Student: The target is a Peptidase A2 domain-containing protein from Panagrolaimus: MPLCRKILSFDQENVPKIMISPKINGKVFEFILDTGAFATMANKEVWEAIGKPYLHPSNRAVGGIGGHVLPLGRCRVSVEIHGKTSREWLYIIENGMMLFGRNWIDSLTIKIEH

The starting antibody Fv, with heavy (HC) and light (LC) chains each numbered sequentially, is: VH: QVQLQESGAELVRPGASVKLSCKASGYTFTGYYMNWVKQRPGQGLEWIGNIYTATGSINYNQKFKDKATLTVDKSSNTAYIQLSSPTSEDSAVYYCTREEEGIAYWGQGTTLTVSA VL: DIQLTQSPALMSASPGEKVTMTCSASSSVGPIYWYQQKPRSSPKPWIYLTSNLVSGVPARFSGSGSGTSYSLTISSMEAEDAATYYCQQDKRTPYTFGGGTKLELK

Computed backbone of the complex, before any changes:
């Protein structure tokens, strides 16, 4: 089972965030683990960095604790964590935090320790 | 429109390495997985692996990791599969496929025959 | 590896009959893809993302399912539908295909 590494944000005074670094279509990105979000989401810059995979329409607002936005769309990506690889839906938002949501937590059987 | 043109049929002796090609046209080559699929005569379909053209990331079926090497040449919009030390078990039709919008576009297939 | 088992391996149907074939996975998958292959031809994409018909596929075809159980249905068999149908998963590497269902006319 993949193990998440806890990383404290130095720009924030207070609450530790659990960070996770999936490899998406061959490139590694840093996400905040957010069990309050269903959808795993990334910003437009990530989408461009992975080669602008096709965006399927998405009719639903996505988000987590900070609120919901209408995504630009969703794309199928290959996600690798600890040598396991699967295809997952990634929602693309114009701006915002990189959230690793329940759809990937459940599918990739992510366990949180510590 | 989208076309995947595979190289012509090959007849090789056992052990003679062979490299098959898949030239893409009608779309922007980068940003898609290119898959390779094997079909032996009268048999089903077997996924060999894929390569993501934007980043070069490769996923191999472990069954083929010591048999097949996947590469791309972005300047010629061409994907390659190289088969090392071919045996009669490698005689098959080899397809390249590219996914877009969940729909796979298939090449016409390359027949490889490995004979003594 | 996720094994896909297609049933039946071989079936026949007369024109106008309803045809249903299944694809069963050894662990949860989704979405899945269906391909039609006729002799001496490459596989043709037929149904993608479990239930969407590829452009040009007749409306008599449908796909459904979730988890470990999926199906392809032809509401009314036509002669041109005789072919071998394969299902495929792309949830986990290695991606795998079912062994195929050969559908014969009559």
């Amino acid at each position: 089972m993949p193990l998440c590494r806890k990383i404290l944000s130095f720009d924030q005074e207070n609450v530790p965030k659990i960070m996770i670094s999936p490899k998406i279509n061959g490139k590694v990105f840093e996400f905040i683990l957010d069990t309050g979000a269903f959808a795993t989401m990334a910003n437009k810059e990530v989408w461009e960095a992975i080669g602008k995979p096709y965006l399927h329409p998405s009719n639903r607002a996505v988000g987590g604790i900070g609120g919901h936005v209408l995504p630009l769309g969703r794309c199928r990506v290959s996600v690798e964590i600890h040598g396991k690889t699967s295809r997952e839906w990634l929602y693309i938002i114009e701006n915002g935090m990189m959230l690793f949501g329940r759809n990937w937590i459940d599918s990739l059987t992510i366990k949180i320790e510590h | 429109q989208v076309q995947l043109q595979e190289s012509g049929a090959e007849l090789v002796r056992p052990g003679a390495s062979v490299k098959l090609s898949c030239k893409a046209s009608g779309y922007t080559f980068t940003g898609y997985y290119m898959n390779w699929v094997k079909q032996r005569p009268g048999q089903g379909l077997e996924w060999i692996g894929n390569i993501y053209t934007a980043t070069g990331s490769i996923n191999y079926n472990q069954k083929f990791k010591d048999k097949a090497t996947l590469t791309v040449d972005k300047s010629s919009n061409t994907a390659y599969i190289q088969l090392s030390s071919p045996t009669s078990e490698d005689s098959a039709v080899y397809y390249c496929t590219r996914e877009e919008e969940g729909i796979a576009y298939w090449g016409q297939g390359t027949t490889l025959t490995v004979s003594a | 590896d996720i094994q896909l088992t297609q049933s039946p391996a071989l079936m026949s149907a007369s024109p106008g009959e309803k045809v249903t074939m299944t694809c069963s996975a050894s662990s949860s998958v989704g979405p899945i893809y269906w391909y039609q292959q006729k002799p001496r031809s490459s596989p043709k994409p037929w149904i993608y993302l479990t239930s969407n018909l590829v452009s040009g596929v007749p409306a008599r075809f449908s796909g459904s399912g979730s988890g470990t159980s999926y199906s392809l249905t032809i509401s009314s068999m036509e002669a041109e539908d005789a072919a071998t149908y394969y299902c495929q998963q792309d949830k986990r590497t290695p991606y795998t295909f079912g062994g195929g269902t050969k559908l014969e006319l009559k």

Tutor: Every structure and binding effect here is computed rather than measured.

Student: LC R92 in CDR-L3 hydrogen-bonds to target S86 and the S107 backbone, and forms a salt bridge with E88. Does LC R92G leave binding increased, decreased or unchanged?

Tutor: Predicted binding is greatly decreased, and no reliable pose emerges. Glycine has no side chain to make those bonds, and may also loosen the loop.

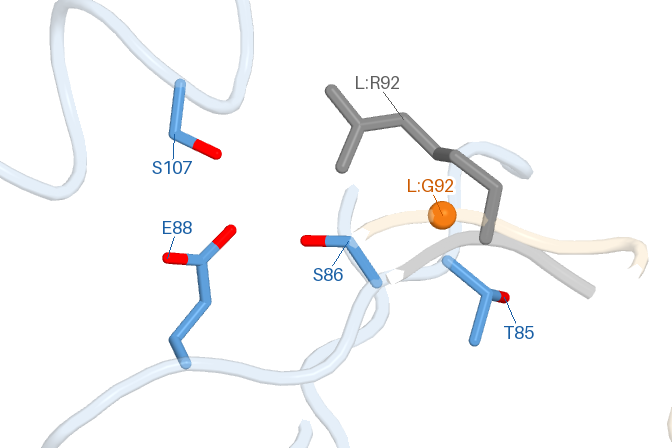
LC R92G, with the old side chain gray, the new residue orange, and target T85, S86, E88 and S107 blue. The close-ups each come from a single predicted structure, whose polar contacts are dashed; the discussion ignores those that don't recur across predictions.

Student: Next door, LC K91 pairs backbones with target R87, forms a salt bridge with E88 and hydrogen-bonds to S107. Would swapping the baseline for LC K91E improve our hit?

Tutor: No, a large predicted setback, with the pose uncertain. Reversing the charge probably turns attraction to target E88 into repulsion.

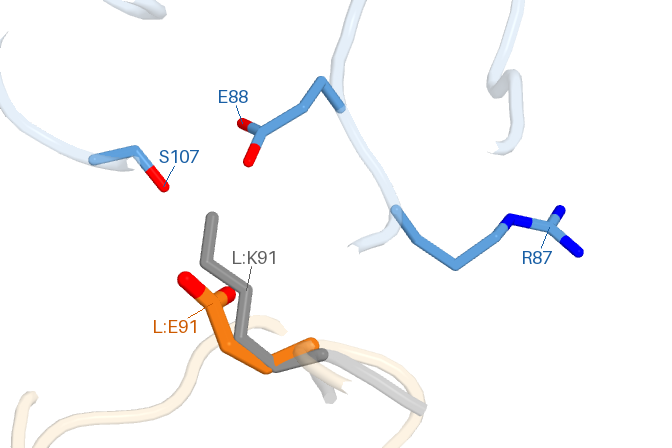
LC K91E, overlaid on the earlier pose, with target R87, E88 and S107.

Student: HC Y52 in CDR-H2 rests against target N25 and I50 and hydrogen-bonds to the I50 backbone. Should I worry about HC Y52S?

Tutor: Yes, binding is predicted to worsen sharply. The antibody cannot be placed confidently; serine keeps a hydroxyl but is probably too short to fill the ring's space.

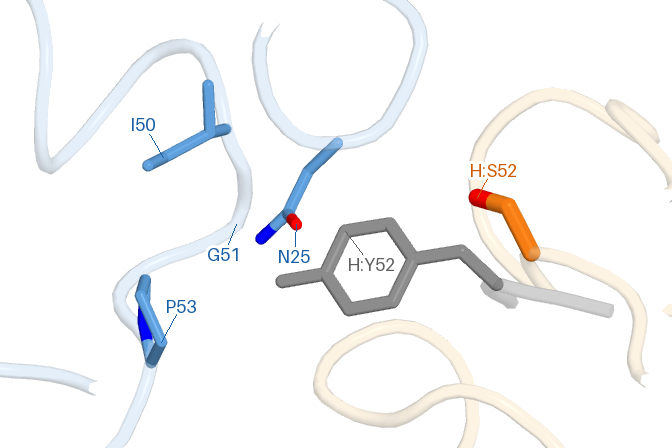
HC Y52S, overlaid on the earlier pose, with target N25, I50, G51 and P53.

Student: LC Y95 in CDR-L3 lies against target R87. Is LC Y95L deleterious?

Tutor: Yes, strongly so in the prediction, which gives no dependable pose. Branched leucine may be a poor substitute for a flat aromatic face against arginine.

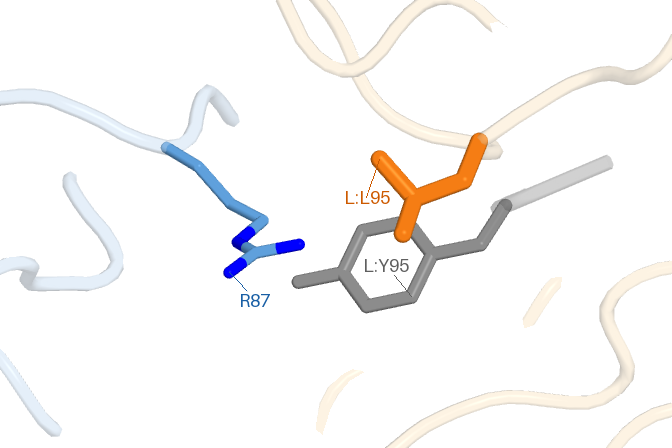
LC Y95L beside target R87.

Student: Back at HC Y52, which touches target N25 and I50, explain what HC Y52W does to binding.

Tutor: It impairs predicted binding. The pose is too uncertain to show why, but the larger ring may fit poorly, and it lacks tyrosine's hydroxyl.

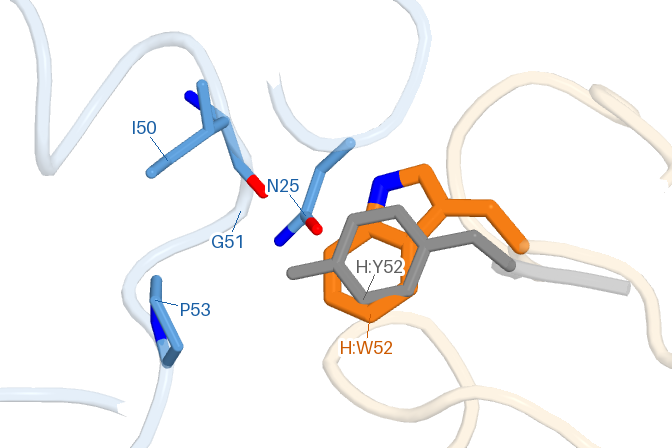
HC Y52W with target N25, I50, G51 and P53.

Student: HC Y33 in CDR-H1 touches target S78. Is HC Y33W harmful or helpful to the complex?

Tutor: Helpful, by prediction, so this design becomes the baseline. Tryptophan reaches target N25 as well as S78, suggesting that a broader ring covers this patch better. Hydrogen bonds also appear from LC Y33 to target R76, and from LC K91 and LC Y95 to target R87.

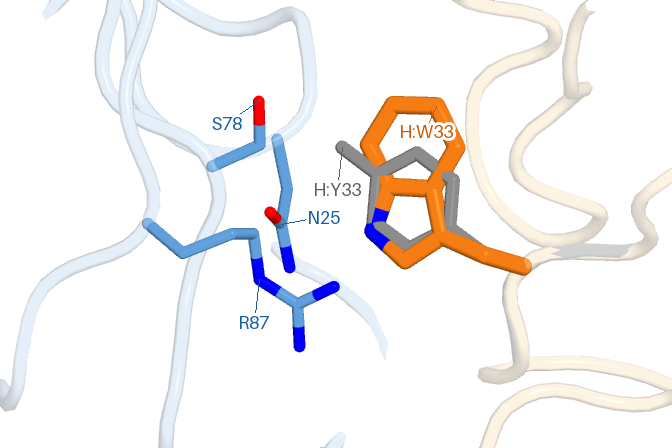
HC Y33W with target N25, S78 and R87.

Student: HC G102 in CDR-H3 has no consistent target contact. How would you classify the effect of HC G102D?

Tutor: Predicted binding is essentially unchanged, so glycine stays. Aspartate hydrogen-bonds to target H56 and forms a salt bridge with R87, but the cost of stripping water from its charge may offset these gains.

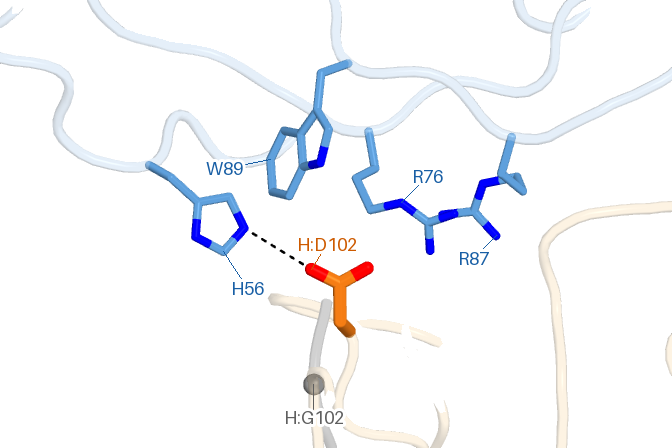
HC G102D with target H56, R76, R87 and W89.

Student: LC P31 in CDR-L1 sits against target R76. Would LC P31L improve on the baseline?

Tutor: No, it is a lateral change in the prediction, and is not kept. Leucine touches the same arginine, suggesting that either nonpolar side chain serves, although LC Y33 loses its hydrogen bond there.

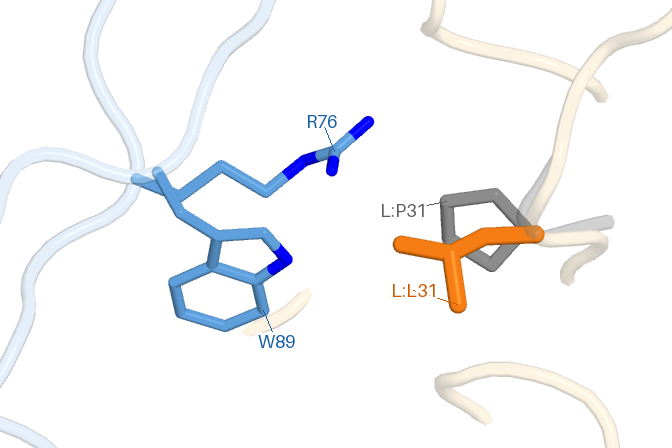
LC P31L with target R76 and W89.

Student: In the baseline, HC E101 in CDR-H3 leans on target H56. Should I worry about HC E101R?

Tutor: No, it is expected to enhance binding greatly, and joins the baseline. Arginine lies against target Y54, and HC G31 gains a backbone hydrogen bond with target G51, though LC Y95 loses its bond to target R87. A long cationic side chain plausibly suits the tyrosine ring better than an acid does.

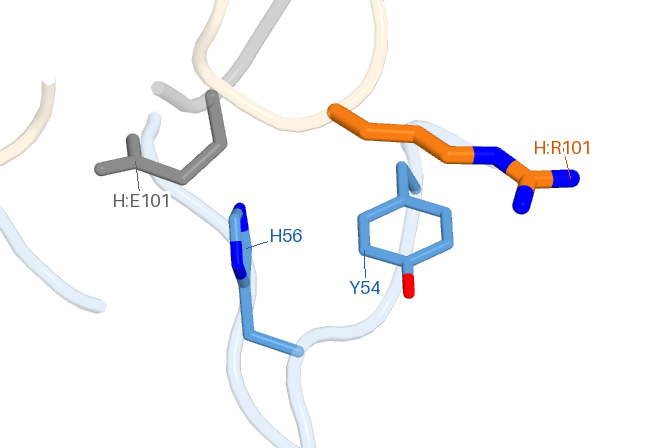
HC E101R, with the old binder overlaid on the new pose, beside target Y54 and H56.

Student: HC Y52 now touches target N25 and hydrogen-bonds to both it and the I50 backbone. Is HC Y52F deleterious?

Tutor: Yes, it is predicted to be. Phenylalanine contacts both residues but makes neither hydrogen bond. HC W33 gains one to target N25, apparently too little to make up for the missing hydroxyl.

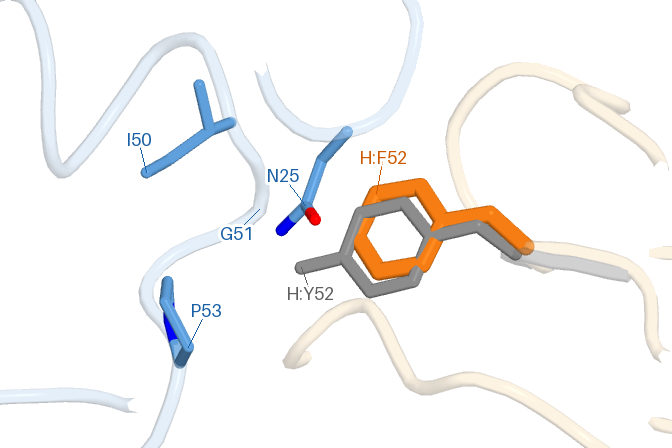
HC Y52F with target N25, I50, G51 and P53.

Student: LC I32 in CDR-L1 makes no lasting contact with the target. What does LC I32M do?

Tutor: It leaves computed binding about the same and is not carried forward. Methionine makes no regular contact either, which probably explains the indifference.

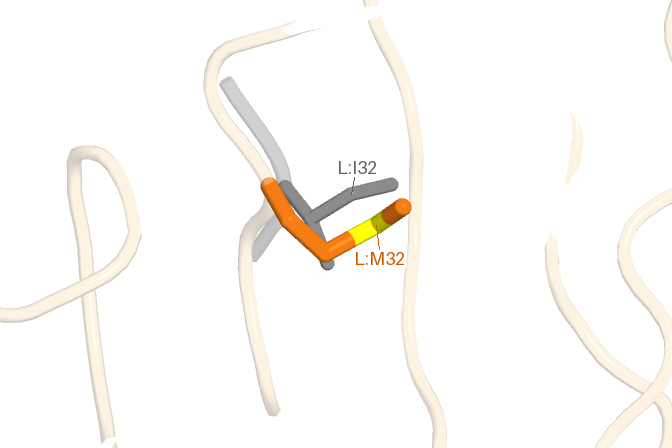
LC I32M, with no target residue near enough to draw.

Student: HC G102 now just grazes target H56. On this baseline, is HC G102D harmful or helpful?

Tutor: Helpful in the prediction, and the replacement is kept. Aspartate again bonds to target H56 and R87 and now also rests on R76, while LC Y95 regains its hydrogen bond to target R87. The baseline differs from the earlier attempt only by HC E101R, so having a basic neighbor instead of an acidic one probably lets the aspartate pay off.

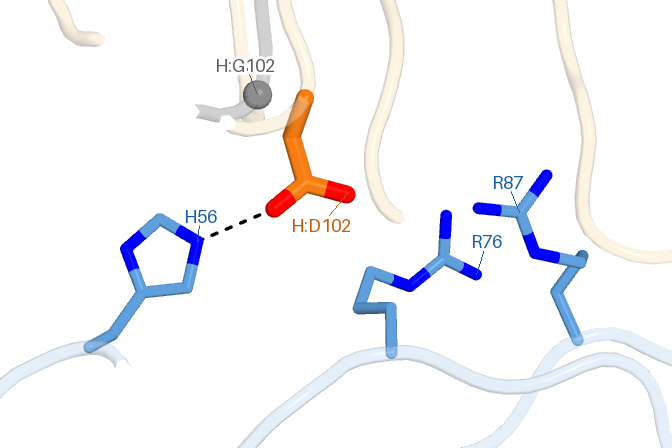
HC G102D with target H56, R76 and R87.

Student: HC Y52 currently contacts target N25 and I50, bonding to the latter's backbone. Classify the effect of HC Y52I.

Tutor: Modelled binding is greatly decreased. Isoleucine keeps only the contact with target N25, probably lacking the reach for I50. Despite some new packing elsewhere, HC T30 leaves target K52, and LC Y33 and LC K91 each lose a hydrogen bond.

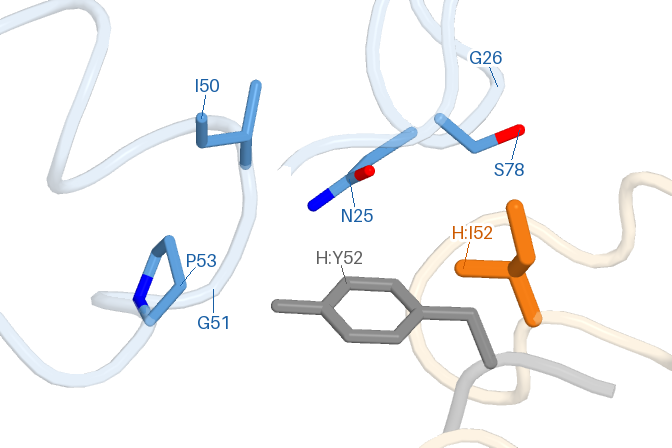
HC Y52I with target N25, G26, I50, G51, P53 and S78.

Student: LC Y95 both lies against target R87 and hydrogen-bonds to it. Would switching to LC Y95F improve our hit?

Tutor: No, it is predicted to be a sideways move, so tyrosine stays. Phenylalanine keeps the packing without the hydrogen bond, and HC D102 and LC D90 lose their salt bridges to target R87. The contacts do not explain why those losses cost so little, but the contrast with leucine suggests that the ring matters most.

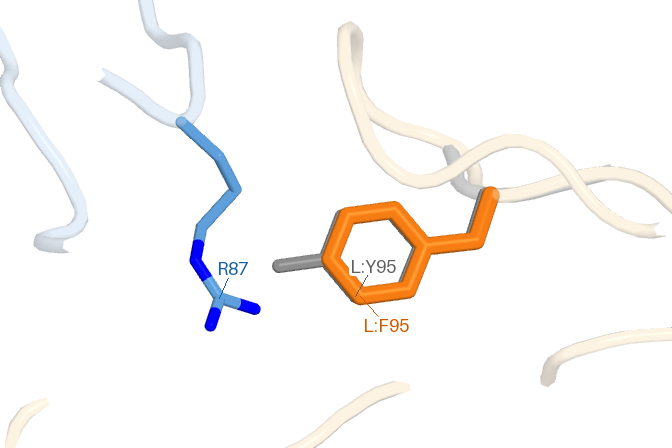
LC Y95F beside target R87.

Student: HC R101 rests on target Y54. Is HC R101D cause for worry?

Tutor: Yes, binding is predicted to become much worse. Aspartate still touches target Y54, but HC T30 loses its contact with target K52, HC G31 its bond to target G51, and HC D102 its bond to target H56. Both acids fare worse than arginine here, which suggests that charge matters.

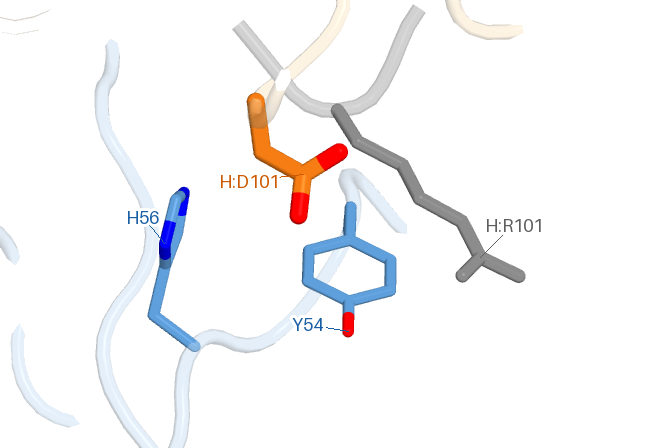
HC R101D with target Y54 and H56.

Student: HC G31 in CDR-H1 shares a backbone hydrogen bond with target G51. Is HC G31Y deleterious?

Tutor: Yes, severely, according to the prediction. Tyrosine touches target G51, but the backbone bond disappears, perhaps because the bulk prevents a close approach. HC T30, HC D102 and LC Y95 also lose contacts, although LC R92 regains its salt bridge with target E88.

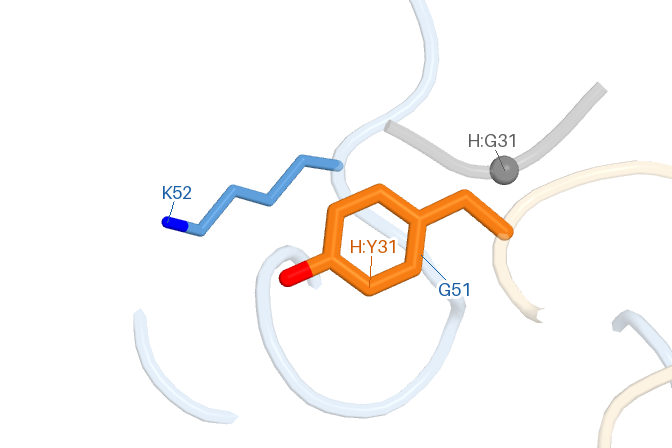
HC G31Y with target G51 and K52.

Student: LC K91 bonds to the target's R87 backbone, E88 and S107. Explain what LC K91Y does.

Tutor: It greatly impairs predicted binding, leaving no trustworthy pose. Tyrosine cannot form the salt bridge with target E88, and its ring may crowd this polar site.

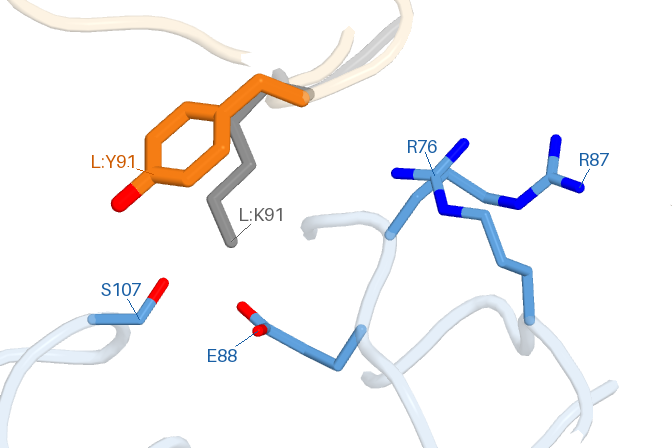
LC K91Y, overlaid on the earlier pose, with target R76, R87, E88 and S107.

Student: Given those same lysine contacts, is LC K91I harmful or helpful?

Tutor: Very harmful in the prediction, again without a settled pose. Acidic, aromatic and aliphatic replacements all fare badly, pointing to a need for lysine's charge and reach.

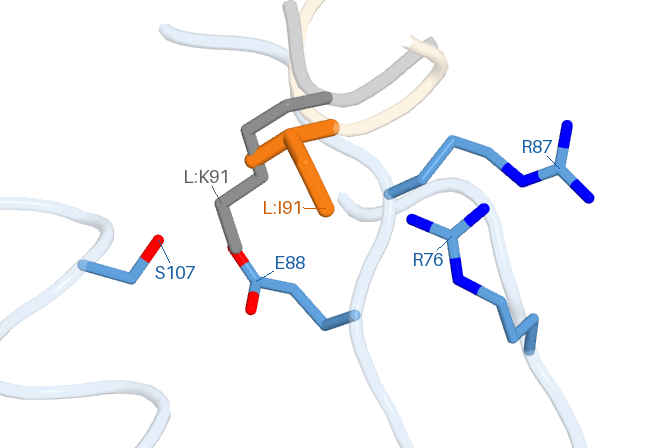
LC K91I, overlaid on the earlier pose, with target R76, R87, E88 and S107.

Student: Which design comes out best?

Tutor: The one carrying HC Y33W, HC E101R and HC G102D, which has a confidently modelled interface and is predicted to bind far better than the start: VH: QVQLQESGAELVRPGASVKLSCKASGYTFTGYWMNWVKQRPGQGLEWIGNIYTATGSINYNQKFKDKATLTVDKSSNTAYIQLSSPTSEDSAVYYCTREERDIAYWGQGTTLTVSA VL: DIQLTQSPALMSASPGEKVTMTCSASSSVGPIYWYQQKPRSSPKPWIYLTSNLVSGVPARFSGSGSGTSYSLTISSMEAEDAATYYCQQDKRTPYTFGGGTKLELK

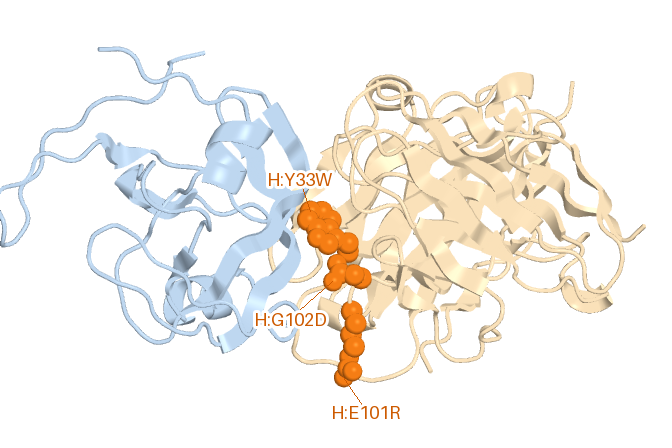
The final complex, with the target pale blue, the binder pale orange and the changed side chains as orange spheres.

Student: What does this target want from a binder?

Tutor: The predictions favor charges matched to each patch: acids at HC E99, HC D102 and LC D90 around target R76 and R87, lysine at LC 91 facing target E88, and arginines at LC 92 by target S86 and HC 101 by target Y54. The benefit of HC D102 appears only once HC R101 is present.

They also favor particular rings: tryptophan at HC 33 over target N25 and S78, tyrosine with its hydroxyl at HC 52, and tyrosine or phenylalanine at LC 95 against target R87. LC 31 and LC 32 tolerate the nonpolar replacements tried, without gain. The predictions argue against a bulky residue in place of HC G31, an acid at HC 101, losing the ring at HC 52 or LC 95, and removing the basic side chains at LC 91 and LC 92.